User: The target is UPF0235 protein CK551_01920, from Planctomycetota.

Target sequence: MPKIALHPDGLVLSIRVQPGARKNSIHGVHDGALKVSVQAAPEDGKANDAIMELLKKSLSIKRNQIEMLSGQTSRNKKILIRELKLEELAQKIHTLI

Starting minibinder sequence: GEEEEEEISIEEMLEIVRILEENGLLQFDFEQASPEEQLRFLRTLRENYPEMREMDRRRRRQQ

Here is the predicted structure of the unmutated complex.
């Protein structure tokens, strides 16, 4: 189970990104971060878009519930998730990993 | 029941904030935040506090 932190506006996930993969996928936990693979290259803004779309679909939440707080150019990203309780997010993640 | 959930004092909430900081579960600087951000956070904390305590208790039992 990855670390889920609190923020004034919701919950925060740490993401560890592996760019240039064969498929977009969520595939485990590393050092408290959710491991995410994306096909897009790391220098391309499309990697961030792919991550956000993957999270939206995988967690079954709306795009406007998801915001990248930091790490726009880093493999280590922090993602804010709005309008979701901790228990709900934990349950959704548990079904993915 | 309802009164019990609202009996968390400011002192208790601040202690919980310290515990969250120590465990890396706080993603902003509470003490440097504006009063508005502090109040929004305390609402988020109240909404999720039971689950956060349960997760912390499970973590301590597994070590």
């Amino acid at each position: 189970m990855p670390k889920i932190a609190l923020h004034p506006d919701g919950l925060v996930l740490s993401i560890r990104v592996q760019p240039g993969a064969r498929k977009n996928s969520i595939h485990g936990v590393h050092d408290g971060a959710l491991k995410v693979s994306v096909q897009a290259a790391p220098e391309d803004g499309k990697a961030n878009d792919a991550i956000m779309e993957l999270l939206k679909k995988s967690l079954s939440i709306k795009r406007n519930q998801i915001e990248m707080l930091s790490g726009q150019t880093s493999r280590n990203k922090k993602i804010l998730i709005r309008e979701l309780k901790l228990e709900e997010l934990a349950q959704k993640i548990h079904t993915l990993i | 029941g309802e009164e019990e959930e609202e009996e968390i004092s400011i002192e208790e909430m601040l202690e919980i904030v310290r515990i969250l900081e120590e465990n890396g579960l706080l993603q902003f600087d509470f003490e440097q935040a504006s009063p508005e951000e502090q109040l929004r956070f305390l609402r988020t904390l109240r909404e999720n506090y039971p689950e956060m305590r349960e997760m912390d208790r499970r973590r301590r039992r597994q070590q």

All structures and binding outcomes here are computed predictions, not measurements.

The first round makes two changes in the binder's second helix, M52I and R59F. Met52 rests against the target's Leu6 and Leu86, while Arg59 has no lasting contact. Is predicted binding tightened or loosened?

Expert: Seemingly neither. Ile52 keeps the target's Leu6 but loses Leu86, and Phe59 finds no steady partner. The starting design remains the template, the best design so far, on which each round builds.

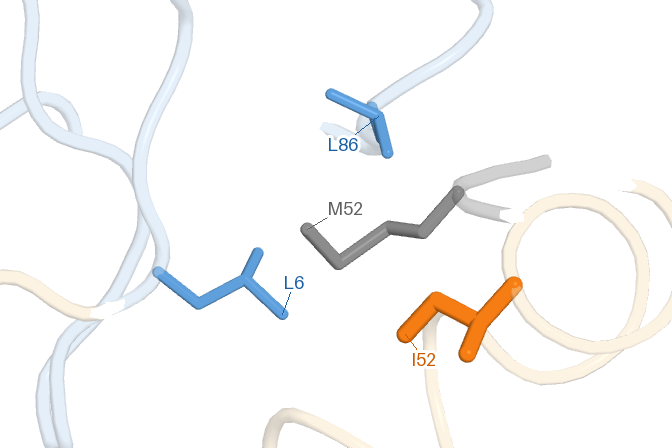
Close-up of M52I with the target's Leu6 and Leu86, showing the old side chain in gray, the new one in orange and target residues in blue. Only one of the repeated predictions is pictured each time, with dashes for its possible hydrogen bonds; the description keeps to bonds found in a majority of the models.

User: Next come E37R and N48G, in the same helix. Glu37 grazes the target's Pro8, and Asn48 lies against its Leu86, hydrogen-bonding to that residue's backbone. Is the predicted binder better or worse?

Expert: Much worse, with no reliable pose. Glycine cannot make the side-chain hydrogen bond and tends to weaken helices, but the charge reversal at position 37 could also be responsible.

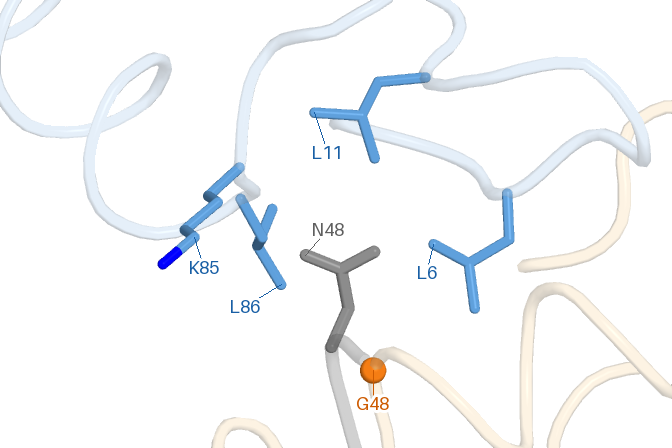
Close-up of N48G with the target's Leu6, Leu11, Lys85 and Leu86.

User: Phe28, in the binder's loop, sits against the target's Pro8. Does F28L reduce predicted affinity?

Expert: No, it seems steady. Leu28 still covers Pro8, while the binder's Gln27 trades the target's Ala5 for His7. An aromatic ring appears unnecessary here, though the template keeps it.

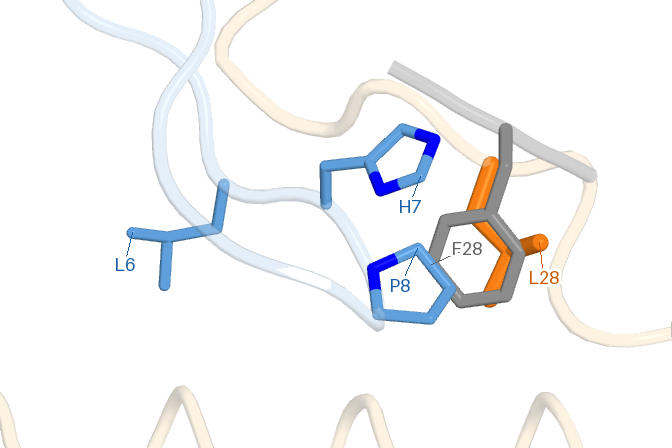
Close-up of F28L with the target's Leu6, His7 and Pro8.

User: Leu25, in that loop, touches the target's Lys3 and forms a backbone-to-backbone hydrogen bond with its Leu6. In which direction does L25I push modelled binding?

Expert: Downward, and the binder can no longer be placed with confidence. Isoleucine branches right beside the backbone, so it may disturb the loop shape that this bond needs.

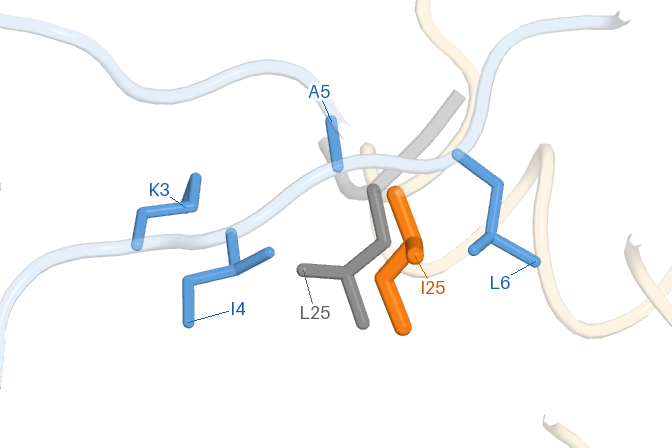
Close-up of L25I with the target's Lys3, Ile4, Ala5 and Leu6.

User: The binder's Gly24, in the loop, brushes the target's Lys3 and Ala5, and Leu45, in the second helix, brushes its Leu6. Are G24R and L45M together predicted to be neutral?

Expert: No, they look detrimental, and the pose becomes uncertain. Arginine might restrict the loop or repel the target's Lys3, but its effect cannot be separated from the methionine's.

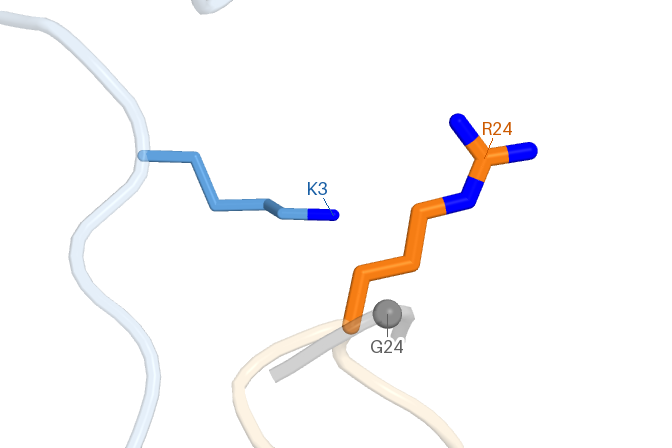
Close-up of G24R with the target's Lys3.

User: Phe41, in the binder's second helix, lies across the target's Leu6, His7 and Pro8. With F41L, is predicted binding tightened or loosened?

Expert: Tightened, by the look of it. Leu41 keeps all three contacts, and the binder's Leu20, Leu26 and Thr44 now meet the target's Leu6, although Gln27 loses the target's Ala5. The smaller side chain probably lets its neighbors close around Leu6. F41L enters the template.

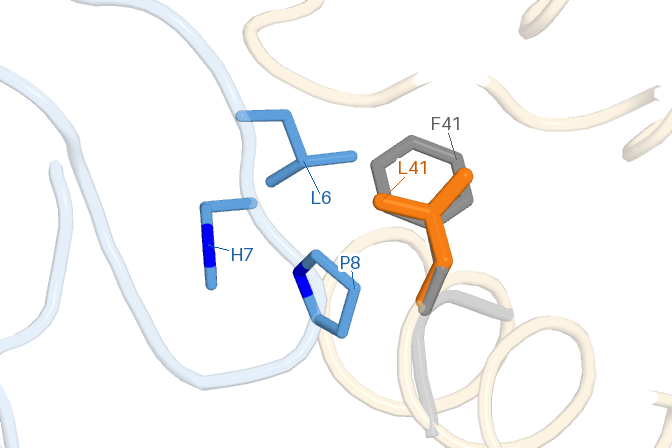
Close-up of F41L with the target's Leu6, His7 and Pro8.

User: The binder's loop residue Gln27 makes a backbone hydrogen bond with the target's Leu6 and leans on its Val12 and Lys78. Does Q27D give a better or a worse binder in the prediction?

Expert: A worse one. Asp27 holds no steady contact, and the binder adopts a different pose. Aspartate is shorter and charged, so it may be unable to cover Val12, and nearby Lys78 does not appear to compensate.

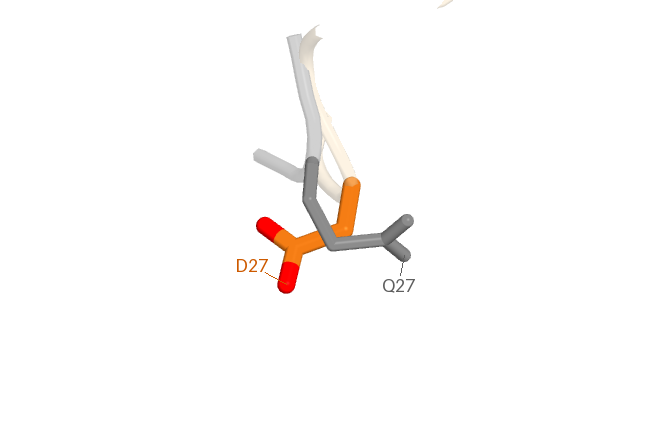
Close-up of Q27D, with the old binder laid onto the new pose and no target residue near enough to draw.

User: Next door in the loop, Leu26 now touches the target's Leu6. Does L26W reduce predicted affinity?

Expert: Yes, it seems to fall sharply, and no dependable pose emerges. Tryptophan is presumably too bulky for the cluster of side chains around Leu6.

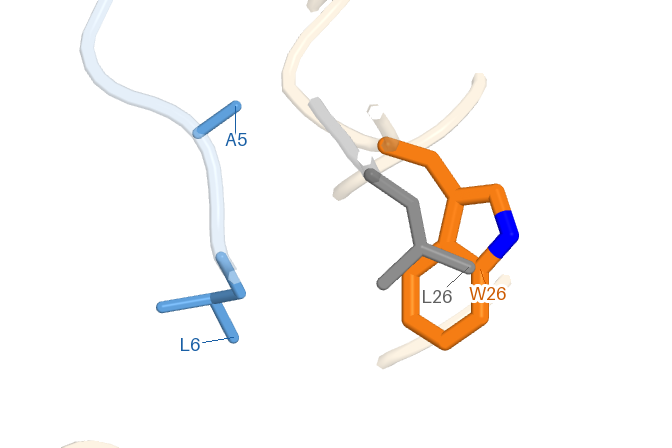
Close-up of L26W with the target's Ala5 and Leu6.

User: Leu20, in the binder's first helix, also meets the target's Leu6. Which way does L20P push computed binding?

Expert: Downward. Pro20 only skims Leu6, and the pose shifts. The binder's Leu26 and Leu41 lose Leu6 too, and its Leu25 loses the target's Lys3. Proline likely distorts the helix and unsettles the surrounding packing.

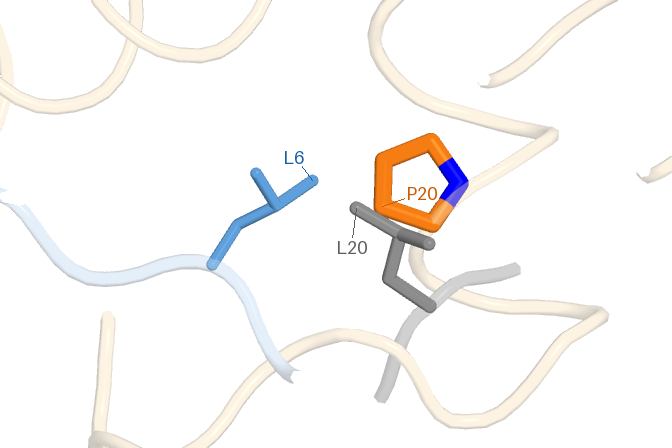
Close-up of L20P with the target's Leu6.

User: Glu51, in the binder's second helix, touches the target's Leu86 and Glu87, placing two negative charges close together. Is E51D predicted to be neutral?

Expert: Yes, about neutral. Asp51 has no lasting contact, and the binder's Tyr49 takes over from Met52 against the target's Leu86. Any relief from repulsion may be offset by lost packing. The template keeps Glu51.

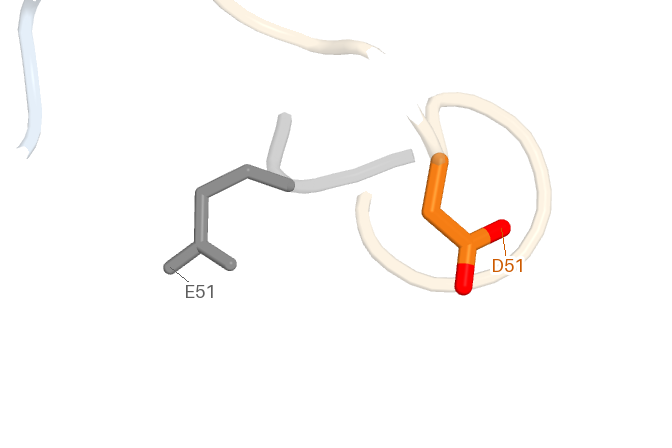
Close-up of E51D, with the old binder laid onto the new pose and no target residue near enough to draw.

User: Arg40, in the same helix, rests on the target's Pro8 and forms a salt bridge with its Asp9. With R40F, is modelled binding tightened or loosened?

Expert: Loosened, apparently. The binder sits differently, and Phe40 finds no stable partner. Phenylalanine cannot pair with Asp9, which suggests that the salt bridge helps position this helix.

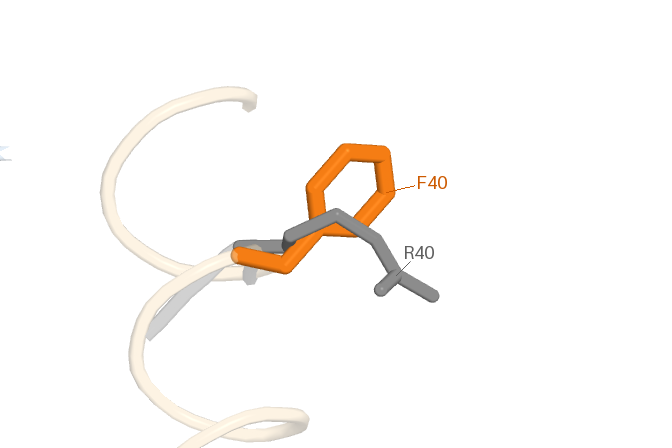
Close-up of R40F, with the old binder laid onto the new pose and no target residue near enough to draw.

User: Back to the binder's Glu51, against the target's Leu86 and Glu87. Is E51A expected to make a better or a worse binder?

Expert: A better one. Ala51 touches both residues, though the binder's Thr44 slips off the target's Leu6. Unlike aspartate, alanine removes the negative charge while keeping the packing, and it suits a helix, which together may explain the gain. E51A joins the template.

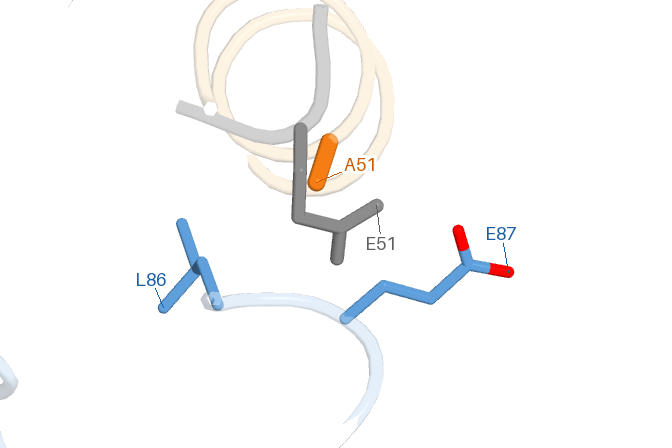
Close-up of E51A with the target's Leu86 and Glu87.

User: On this template, Gln27 still bonds to the backbone of the target's Leu6 and contacts its Val12 and Lys78. Does Q27D reduce predicted affinity here?

Expert: Yes, and this time the apparent drop is large. Again the pose changes and Asp27 has no lasting contact. The same result on two templates suggests that aspartate is a poor match for this patch.

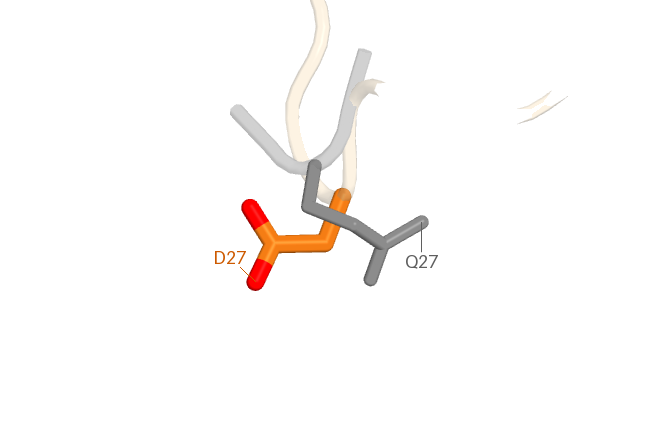
Close-up of Q27D, with the old binder laid onto the new pose and no target residue near enough to draw.

User: This round pairs T44V with A51Y, both in the binder's second helix. Thr44 hydrogen-bonds to the backbone of the target's Pro8, and Ala51 touches its Leu86 and Glu87. In which direction is binding predicted to move?

Expert: Upward. Val44 gives up the hydrogen bond and lightly touches the target's Leu6, His7, Pro8 and Gly10. Tyr51 keeps Leu86 and Glu87 and reaches the target's Ala90. Meanwhile, the binder's Met52 loses Leu6 and its Met55 loses Leu86. Tyrosine may cover more surface without adding charge, and valine keeps threonine's shape, but neither can be credited alone. Both go into the template.

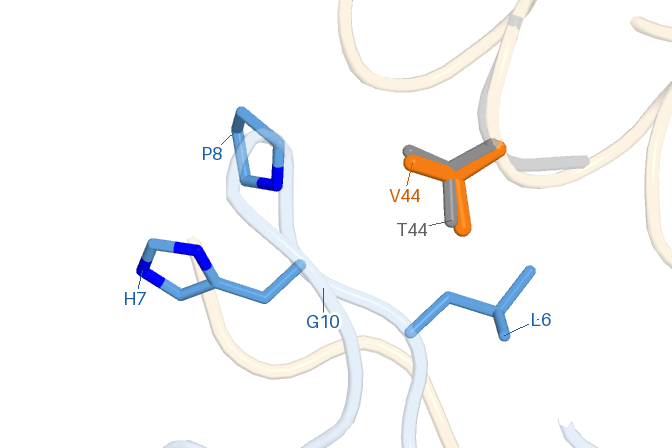
Close-up of T44V with the target's Leu6, His7, Pro8 and Gly10.

User: Given the light contacts of the binder's Val44 with the target's Leu6, His7, Pro8 and Gly10, is V44Q neutral in the prediction?

Expert: No, it looks highly detrimental. The binder takes another pose, with no steady contact from Gln44. Threonine and valine are both compact, so glutamine may simply be too long for the space.

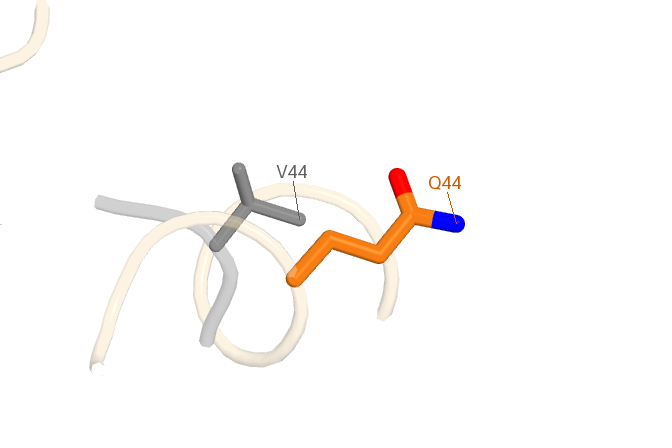
Close-up of V44Q, with the old binder laid onto the new pose and no target residue near enough to draw.

User: The binder's Leu25 still touches the target's Lys3 and pairs its backbone with the target's Leu6. With L25W, is predicted binding tightened or loosened?

Expert: Loosened, it seems. Trp25 keeps both interactions and adds the target's Ile4. The binder's Gly24 gains a backbone hydrogen bond to Lys3 and its Glu47 reaches the target's Lys85, but its Leu20 leaves Leu6. That loss may outweigh the additions, though the contacts give no clear explanation.

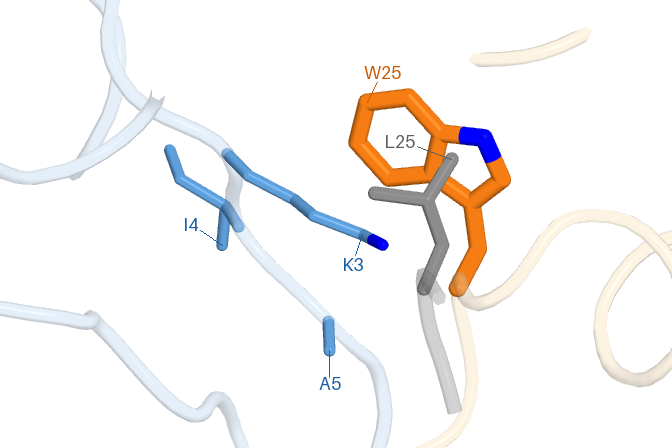
Close-up of L25W with the target's Lys3, Ile4 and Ala5.

User: Ile10, in the binder's first helix, has no regular contact with the target. Does I10L make the predicted binder better or worse?

Expert: Neither; it stays comparable. Leu10 also stays clear of the target, as might be expected of a conservative change outside the interface. The template is unchanged.

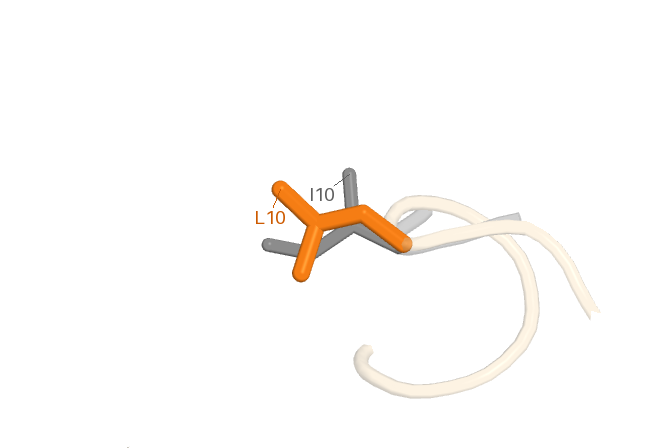
Close-up of I10L, with no target residue near enough to draw.

User: The binder's loop residue Leu26 now only grazes the target's Ala5 and Leu6. Does L26A reduce predicted affinity?

Expert: Yes, it seems to drop a great deal. Ala26 grazes the same residues, and the binder's Val44 and Met52 even gain contact with Leu6, so the contacts do not account for it. Since tryptophan also fares badly, leucine may be the size needed to brace the loop against the rest of the binder.

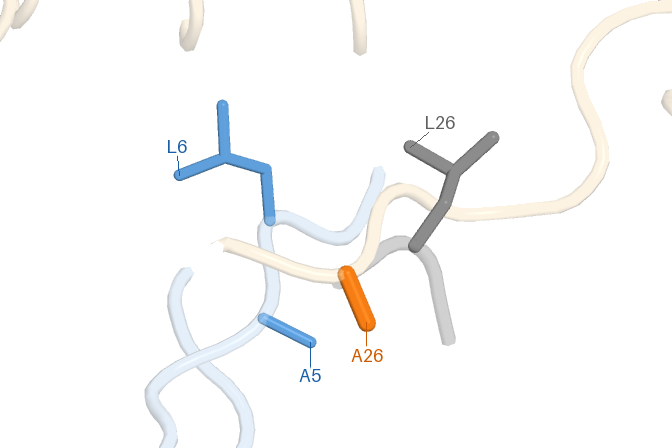
Close-up of L26A with the target's Ala5 and Leu6.

User: Which design is best overall?

Expert: The template carrying F41L, T44V and, by way of alanine, E51Y. It is predicted to bind far better than the starting design, with a confidently modelled interface.

Final sequence: GEEEEEEISIEEMLEIVRILEENGLLQFDFEQASPEEQLRLLRVLRENYPYMREMDRRRRRQQ

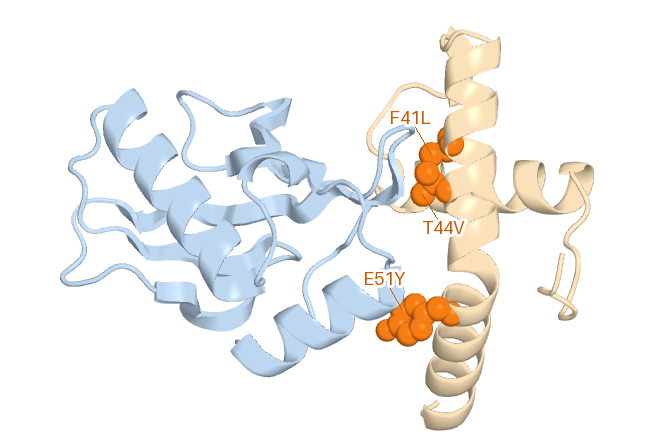
The whole final complex, with the target in pale blue, the binder in pale orange and side chains that differ from the start as orange spheres.

User: What does this target want from a binder?

Expert: The predictions favor a hydrophobic cluster around the target's Leu6, formed by the binder's Leu20, Leu41 and Leu45, with leucine preferred to phenylalanine at 41. Beside it, the binder's Leu25 and Gln27 hydrogen-bond to Leu6 through their backbones, while their side chains cover the target's Lys3, Val12 and Lys78. Leu26 is favored despite its slight contact.

At the target's Pro8 and Asp9, they favor phenylalanine or leucine at binder position 28, Arg40 for the salt bridge, and a compact residue at 44. Around the target's Leu86, the best design uses Asn48 for a hydrogen bond to the backbone, Met52 for packing, and an uncharged residue at 51, next to the target's Glu87.

The predictions argue against proline at binder position 20, isoleucine or tryptophan at 25, much larger or smaller side chains at 26, aspartate at 27, phenylalanine at 40 and glutamine at 44. They also disfavor the pairs E37R with N48G and G24R with L45M. Extra contacts alone do not guarantee better predicted binding.